Nanobody variants against a SUKH-4 family immunity protein

The target is the SUKH-4 family immunity protein of Actinomadura sp. WMMB 499.

Target sequence: MAPIIHHEQLIETFGTEQVRRFPEATLPAGLTHQPTRTFLAETGLPTELRSGFLSTEDPADESWMQPLPELYQEMSTGRRGKWKWPLPEGAEHCYVLGRFEGGSIILDGSTGELRFIPDWNEPPSPLHSDVNALAYFMYLIEVNRDVYAHERVESEIGDDPDAQAAAYLAVARVLAERLYEADPTPFPEGVREPWANDFAGPWTVAFFDIAEGMWS

Starting nanobody binder, numbered sequentially along its chain: QVQLQESGGGLVQAGGSLRLSCAAAGRTDDLIVMGWFRQAPGKEREFVGTMDMDDDDAYYADSVKGRFIISRDNAKNTVYLQMNSLKPEDTAVYYCAAYFLDDEDGIVRTYWGQGTQVTVSS

This is the structural model for those sequences.
Amino acid sequence: MAPIIHHEQLIETFGTEQVRRFPEATLPAGLTHQPTRTFLAETGLPTELRSGFLSTEDPADESWMQPLPELYQEMSTGRRGKWKWPLPEGAEHCYVLGRFEGGSIILDGSTGELRFIPDWNEPPSPLHSDVNALAYFMYLIEVNRDVYAHERVESEIGDDPDAQAAAYLAVARVLAERLYEADPTPFPEGVREPWANDFAGPWTVAFFDIAEGMWS
Amino acid sequence: QVQLQESGGGLVQAGGSLRLSCAAAGRTDDLIVMGWFRQAPGKEREFVGTMDMDDDDAYYADSVKGRFIISRDNAKNTVYLQMNSLKPEDTAVYYCAAYFLDDEDGIVRTYWGQGTQVTVSS
Repeated sequence: MAPIIHHEQLIETFGTEQVRRFPEATLPAGLTHQPTRTFLAETGLPTELRSGFLSTEDPADESWMQPLPELYQEMSTGRRGKWKWPLPEGAEHCYVLGRFEGGSIILDGSTGELRFIPDWNEPPSPLHSDVNALAYFMYLIEVNRDVYAHERVESEIGDDPDAQAAAYLAVARVLAERLYEADPTPFPEGVREPWANDFAGPWTVAFFDIAEGMWS
Repeated sequence: QVQLQESGGGLVQAGGSLRLSCAAAGRTDDLIVMGWFRQAPGKEREFVGTMDMDDDDAYYADSVKGRFIISRDNAKNTVYLQMNSLKPEDTAVYYCAAYFLDDEDGIVRTYWGQGTQVTVSS
């Protein structure tokens, strides 16, 4: 179970302007899961994790908390309609919470669970057990960013390429283990080393880039 | 918190050997990488070698490859630097350093020892 993330932790890590709370008045009525409502209103979410990789919805946008049936209509019809999977039961209380580079983060308003839906033709898959788990993943990766920054690795480990590669992998290993213990949901069953195996999912780029020393 | 203490430094003649120890105290279960650095008078600190604490693979600077060997004991809280075929240019203060994952907040931190002097006479 992920450690509880507080608003102050997000502000200290991402900066005040990069953390958004979502006043209860902005939340859809179909979001009936009270712990999720409280988290979004009191803790909030970072606005993004690395530009272009993961962003969360902005209450000021017209598309704020877009209902899944509306997104489904856009993605399943017309010239751009790629989705062929059937819209699942309960979709009317599911909402877009944010995006990875290649798909949408969907909040189930009744359970608080998160799902990922890729832009291509694949059905929704489990992403996180709740919004706190999403925030914890974003937090842990960002708070440790300096450890996998090239300048920091060079100053602490040295300029030998093999030693640097080993350090990136070692850090990626311990972070992945901690993230798995916090919320195993986005991990394929039995996969504990997402940089070394056929890991598939929206977090793939982050795990791979950290392990390869390419996470900014 | 992790505390690192080097020992085993001293005076040795060129061609000789010396073994340094770095003892890690505290919460050592989350050590990620431990390594050795050195700093000679008037020079910048330079990398000597590191060990990955998960699989015990070691990596070395070119200047010490084949002469220095990093190892650890079975208790996994002490790392050694076996220095063979020592040269006067190996004279330096030797520091151990470690990356450690703090279980309380999930932040990876770097720890440094106080250093131990190695002097190689010609």

All structures and binding outcomes here are computed from models of the complex, not measured.

1. The first variant changes the binder from T to M at position 50 (CDR2) and G to Q at position 106 (CDR3). T50 grazes target A163, and G106 makes a backbone hydrogen bond to target N144. The pair is predicted to compromise affinity, so the starting design remains the running best. No reliable pose emerges, and either larger side chain could be responsible.

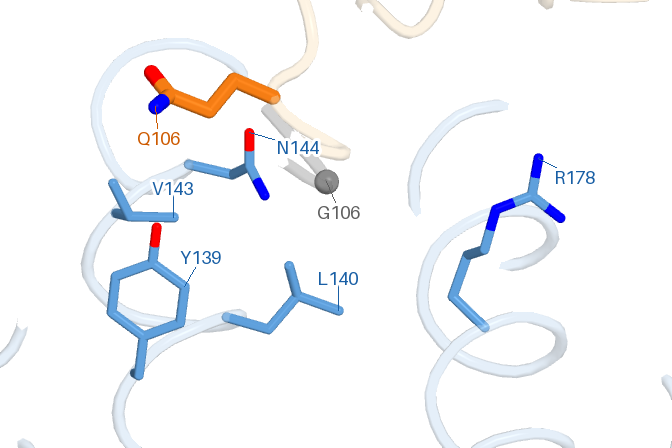
G to Q at position 106 near target V143 and N144, with the old side chain gray, the new one orange and target residues blue. The close-ups each come from a single predicted structure, whose polar contacts are dashed; only those that persist from model to model count as bonds in the text.

2. The edits are V to S at position 33 (CDR1) and V to H at position 108 (CDR3). V33 brushes target I157, A167 and A170; V108 packs against target N144 and V147 and hydrogen-bonds to N144 through its backbone. Carrying both, the binder is predicted to bind far worse than the running best. Its placement is uncertain, and although both edits put polar groups near nonpolar surface, their effects cannot be separated.

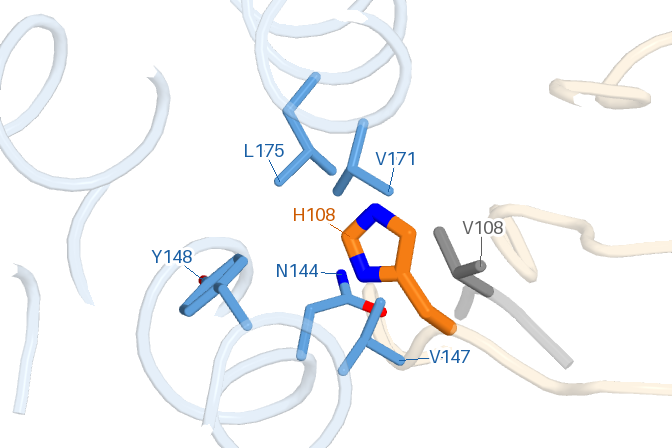
V to H at position 108, overlaid on the earlier pose, near target N144, V147 and V171.

3. CDR3 takes Y to K at position 99 and D to N at position 105. Y99 lies against target V147, E156, I157 and V171, while D105 only skims target Y139, L140 and R178. After these edits, the binder likely binds as before, and neither is kept. K99 forms a salt bridge with target E156, and N105 a backbone hydrogen bond to target Y139. These polar contacts may offset the lost aromatic packing.

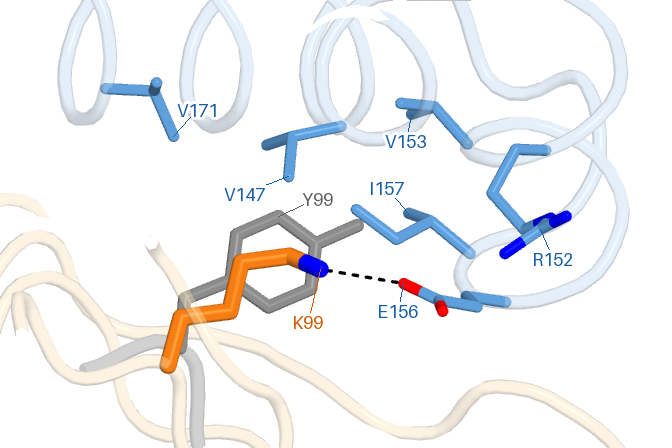
Y to K at position 99, near target V147, E156 and I157.

4. This variant has L to Y at position 101 and V to I at position 108, both in CDR3. L101 has slight contact with target V174, and V108 rests on target N144 and V147. Predicted binding improves, making this the running best. Y101 packs against target L140, V174 and R178, while I108 keeps the valine's contacts and adds target V171 and L175. Both plausibly bury more of the nonpolar helical surface, though neither can be credited alone.

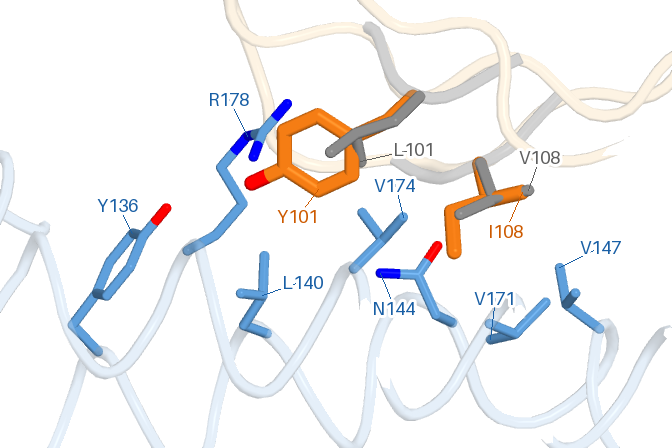
L to Y at position 101 and V to I at position 108, near target L140, V171, V174 and R178.

5. The edit is I to S at position 32, where the CDR1 isoleucine contacts target A170 and V174. With serine, modelled binding comes out weaker than for the running best, and the edit is dropped. S32 still touches target V174 and hydrogen-bonds to target R178, but loses A170. The new bond apparently does not repay the loss of hydrophobic bulk.

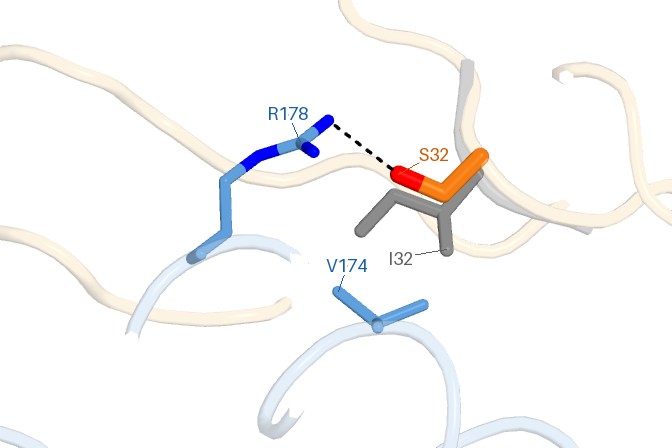
I to S at position 32, with the old binder overlaid on the new pose, near target V174 and R178.

6. Next comes I to P at position 108. I108 bonds through its backbone to target N144 and packs against N144, V147, V171 and L175. The edit is predicted to compromise affinity severely and is discarded. The model finds no dependable pose. Proline lacks an amide hydrogen and constrains the backbone, which could disrupt the bond to target N144.

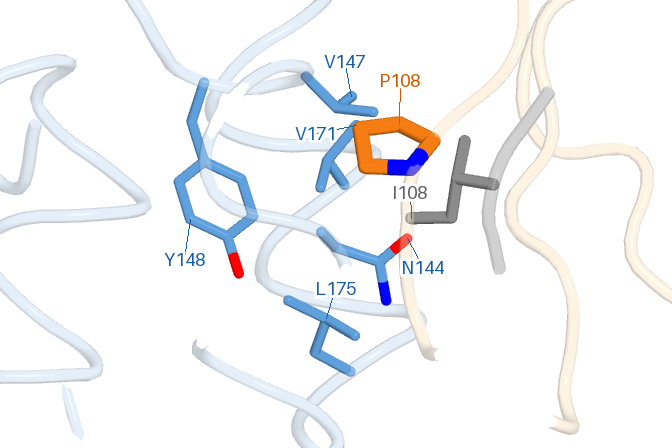
I to P at position 108, overlaid on the earlier pose, near target N144, V147 and L175.

7. The edit I to K at position 108 replaces the same isoleucine, set among target V147, V171 and L175. Carrying lysine, the binder is expected to bind much worse than the running best, which stands. No trustworthy pose results, but burying a charge among these nonpolar side chains would probably be costly.

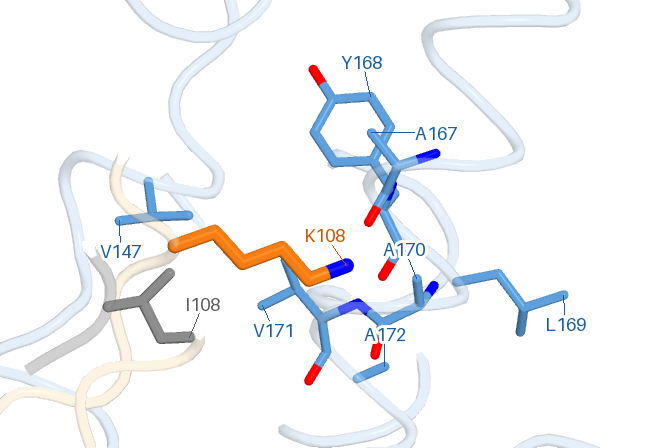
I to K at position 108, overlaid on the earlier pose, near target V147 and V171.

8. This variant pairs I to L at position 32 with G to Q at position 106. I32 sits on target A170 and V174, and the G106 backbone bonds to target N144. After these edits, the binder likely binds far more loosely, and both are set aside. The pose is unresolved. Both variants containing Q106 lose ground, suggesting that the loop needs glycine's smallness or flexibility, but neither isolates that edit.

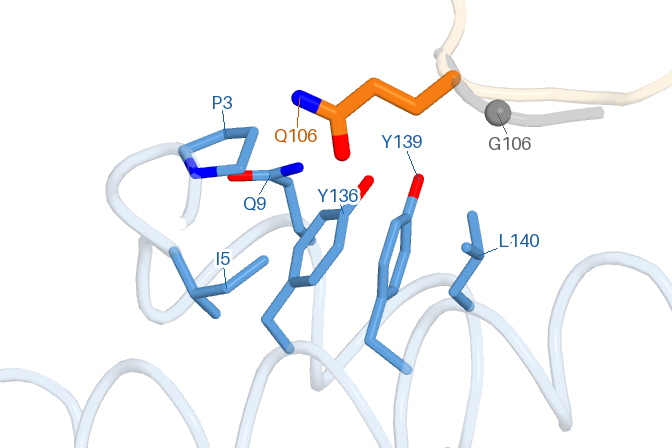
G to Q at position 106, near target Y136, Y139 and L140.

9. The edit is I to Y at position 107, where the CDR3 isoleucine leans on target V143. Predicted binding deteriorates sharply, so I107 stays. Without a reliable pose the cause is uncertain, though a broad, rigid ring may not fit beside the target helix.

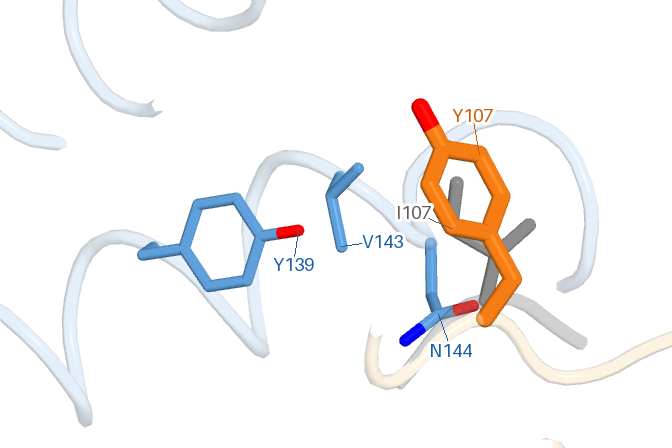
I to Y at position 107, near target Y139, V143 and N144.

10. The edits are Y to L at position 99 and D to I at position 105. Y99 covers target V147, I157 and V171, and D105 now has a backbone hydrogen bond to target Y139. With this pair, computed binding comes out far weaker than for the running best, and neither is retained. The binder cannot be placed with confidence. Leucine may cover too little surface, or isoleucine may distort the loop.

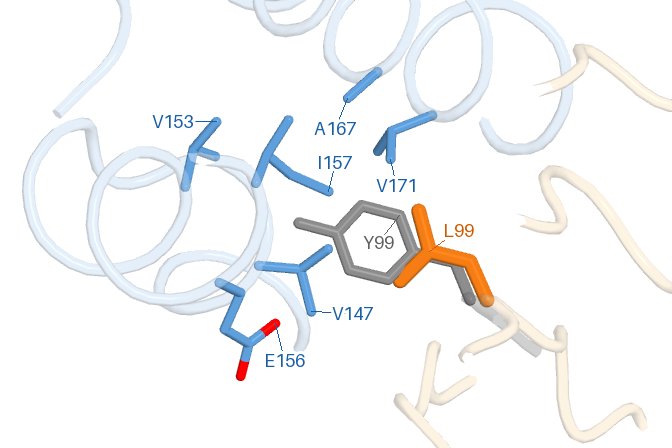
Y to L at position 99, near target V147, I157 and V171.

11. The edit is F to I at position 100, a CDR3 residue with no persistent target contact. It is predicted to boost affinity, and the variant becomes the running best. I100 makes no lasting contact either, so the contacts do not explain the gain; an indirect effect on loop shape is possible.

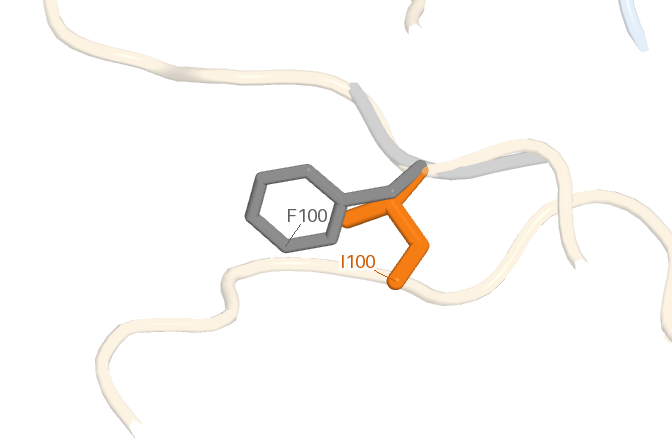
F to I at position 100, with no target residue close enough to be drawn.

12. This variant has D to Q at position 54 (CDR2) and I to K at position 107. D54 just reaches target R173, and I107 rests on target V143. Carrying both, the binder is predicted to bind like the running best, which is unchanged. Q54 brushes target R173, V174 and E177, and K107 still packs against target V143. Lysine's flexible hydrocarbon stem may stand in for isoleucine where a tyrosine ring cannot.

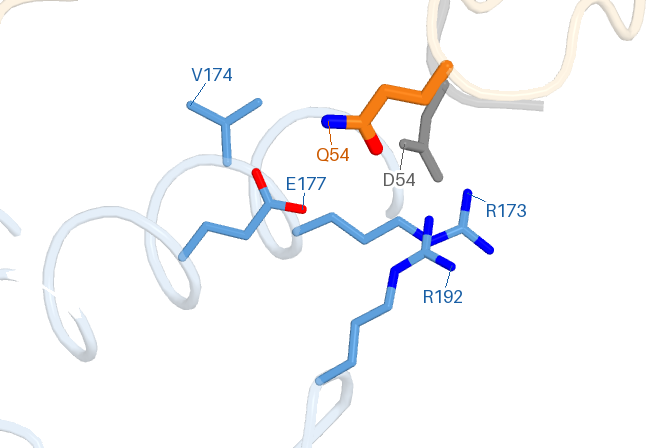
D to Q at position 54, near target R173, V174 and E177.

13. The edit I to K at position 108 recurs, now alongside I100. Here I108 packs against target N144 and V147 and retains its backbone bond to N144. After the edit, the binder likely binds much more loosely, and it is rejected. Again no dependable pose appears, consistent with a site that excludes charge.

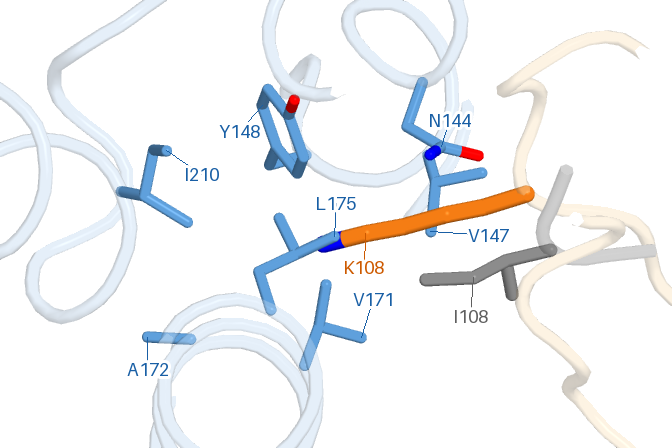
I to K at position 108, overlaid on the earlier pose, near target N144, V147 and L175.

14. The edit is T to L at position 110 in CDR3. T110 hydrogen-bonds to target R152 and E156 and packs against E156. Predicted binding improves, and this variant becomes the running best. L110 gives up those hydrogen bonds and lies against target E156 and I157. The pose also shifts: binder I32 moves from target A170 and V171 toward R173 and E177, and binder V33 settles onto target A170. The gain may reflect both the nonpolar contact and this reseating.

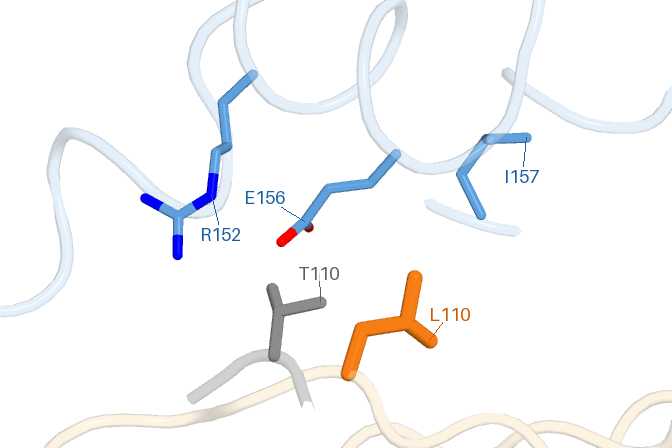
T to L at position 110, near target R152, E156 and I157.

15. The edits are Y to R at position 99 and I to D at position 107. Y99 now spans target V147, A167, A170 and V171, while I107 contacts target V143. With these, modelled binding comes out far weaker than for the running best, and both are dropped. In a shifted pose, R99 keeps target V147 and forms a salt bridge with target E156, but D107 only grazes target V143 and N144. Packing lost at either site may outweigh the salt bridge.

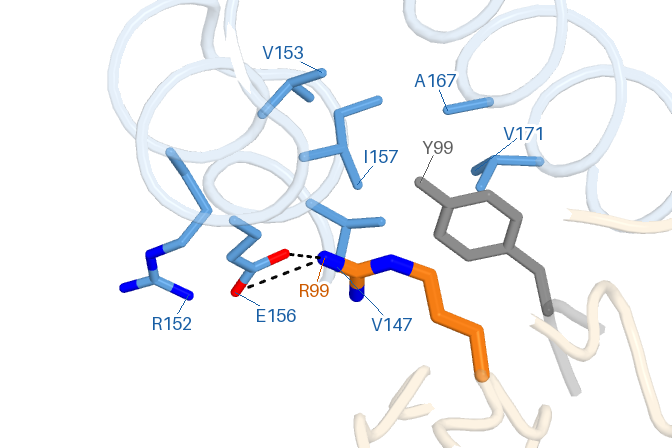
Y to R at position 99, near target V147, E156 and V171.

16. The edit is I to E at position 108. I108 now packs against target N144, V174 and L175, with its backbone bond intact. The edit is predicted to cost a great deal of affinity and is not kept. No reliable pose is found. Since glutamate fares as poorly as lysine, this nonpolar site seems to disfavor charge of either sign.

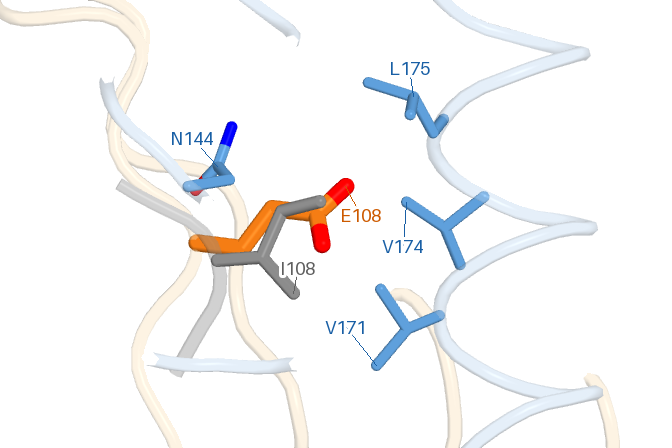
I to E at position 108, near target N144, V174 and L175.

17. This variant makes I to L edits at both positions 32 and 108. I32 contacts target R173, V174 and E177, and I108 contacts target N144, V174 and L175. Carrying the two leucines, the binder is expected to bind far worse than the running best, so the isoleucines stay. The pose is uncertain. Hydrophobicity is preserved, so isoleucine's branching close to the backbone probably matters at one or both positions.

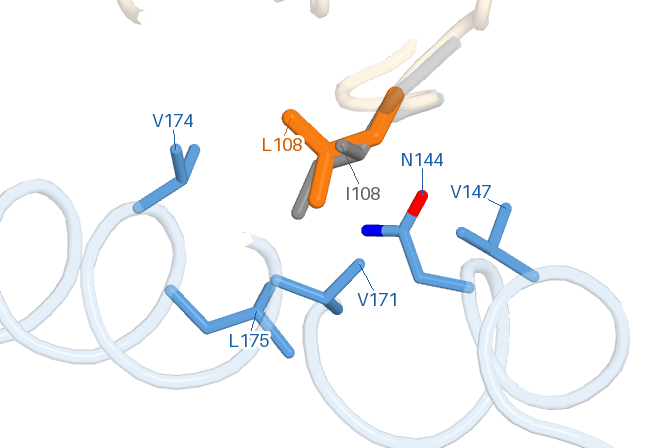
I to L at position 108, near target N144, V174 and L175.

18. The edit is V to S at position 33, where valine packs against target A170 and R173. After it, the binder likely binds far more loosely, and V33 is retained. S33 merely brushes target A170, and neighboring binder I32 loses target R173 and E177 while regaining A170. Valine's nonpolar bulk appears to seat CDR1 on this helix, and a new salt bridge from binder D55 to target R173 does not make up for it.

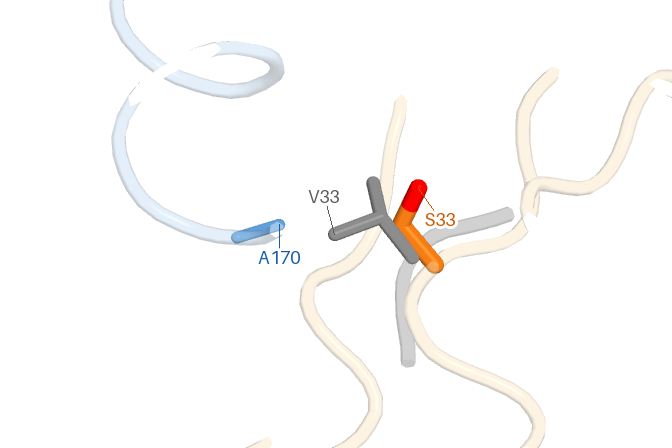
V to S at position 33, with the old binder overlaid on the new pose, near target A170.

The best design overall is variant 14, which carries F to I at position 100, L to Y at position 101, V to I at position 108 and T to L at position 110. It has a confidently modelled interface and is predicted to bind far better than the starting design.

Final sequence: QVQLQESGGGLVQAGGSLRLSCAAAGRTDDLIVMGWFRQAPGKEREFVGTMDMDDDDAYYADSVKGRFIISRDNAKNTVYLQMNSLKPEDTAVYYCAAYIYDDEDGIIRLYWGQGTQVTVSS

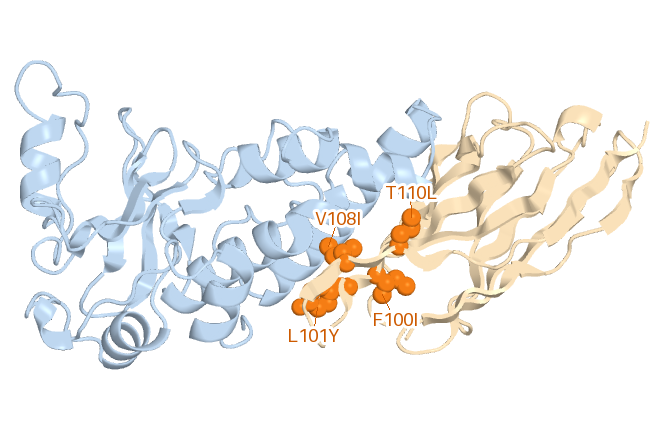
The whole final complex, with the target pale blue, the binder pale orange and side chains that differ from the start as orange spheres.

The predictions favor a binder that covers the target's helices with well-fitted nonpolar side chains. In CDR3, this means isoleucine at position 108 against target V174 and L175, leucine at 110 against target E156 and I157, and tyrosine at 101 against target L140 and R178, with a hydrogen bond to target Y136. Binder Y99 covers target V147, A167, A170 and V171, although lysine is tolerated there in one paired edit. Isoleucine is also favored at position 100, without direct contact. In CDR1, I32 and V33 supply branched hydrophobic side chains for the helix running from target A170 to E177.

Polar contacts accompany this packing. The backbones of binder G106 and I108 bond to target N144, and that of D105 to target Y139, while binder D52 and D54 form salt bridges with target R173. Framework F37, F47 and W112 extend the binder's packing over target I157, A163 and A166.

The predictions argue against charge or proline at binder position 108, serine at 32 or 33, and tyrosine at 107. On the weaker evidence of paired edits, they also favor keeping glycine at 106 and not exchanging isoleucine for leucine at 32 and 108.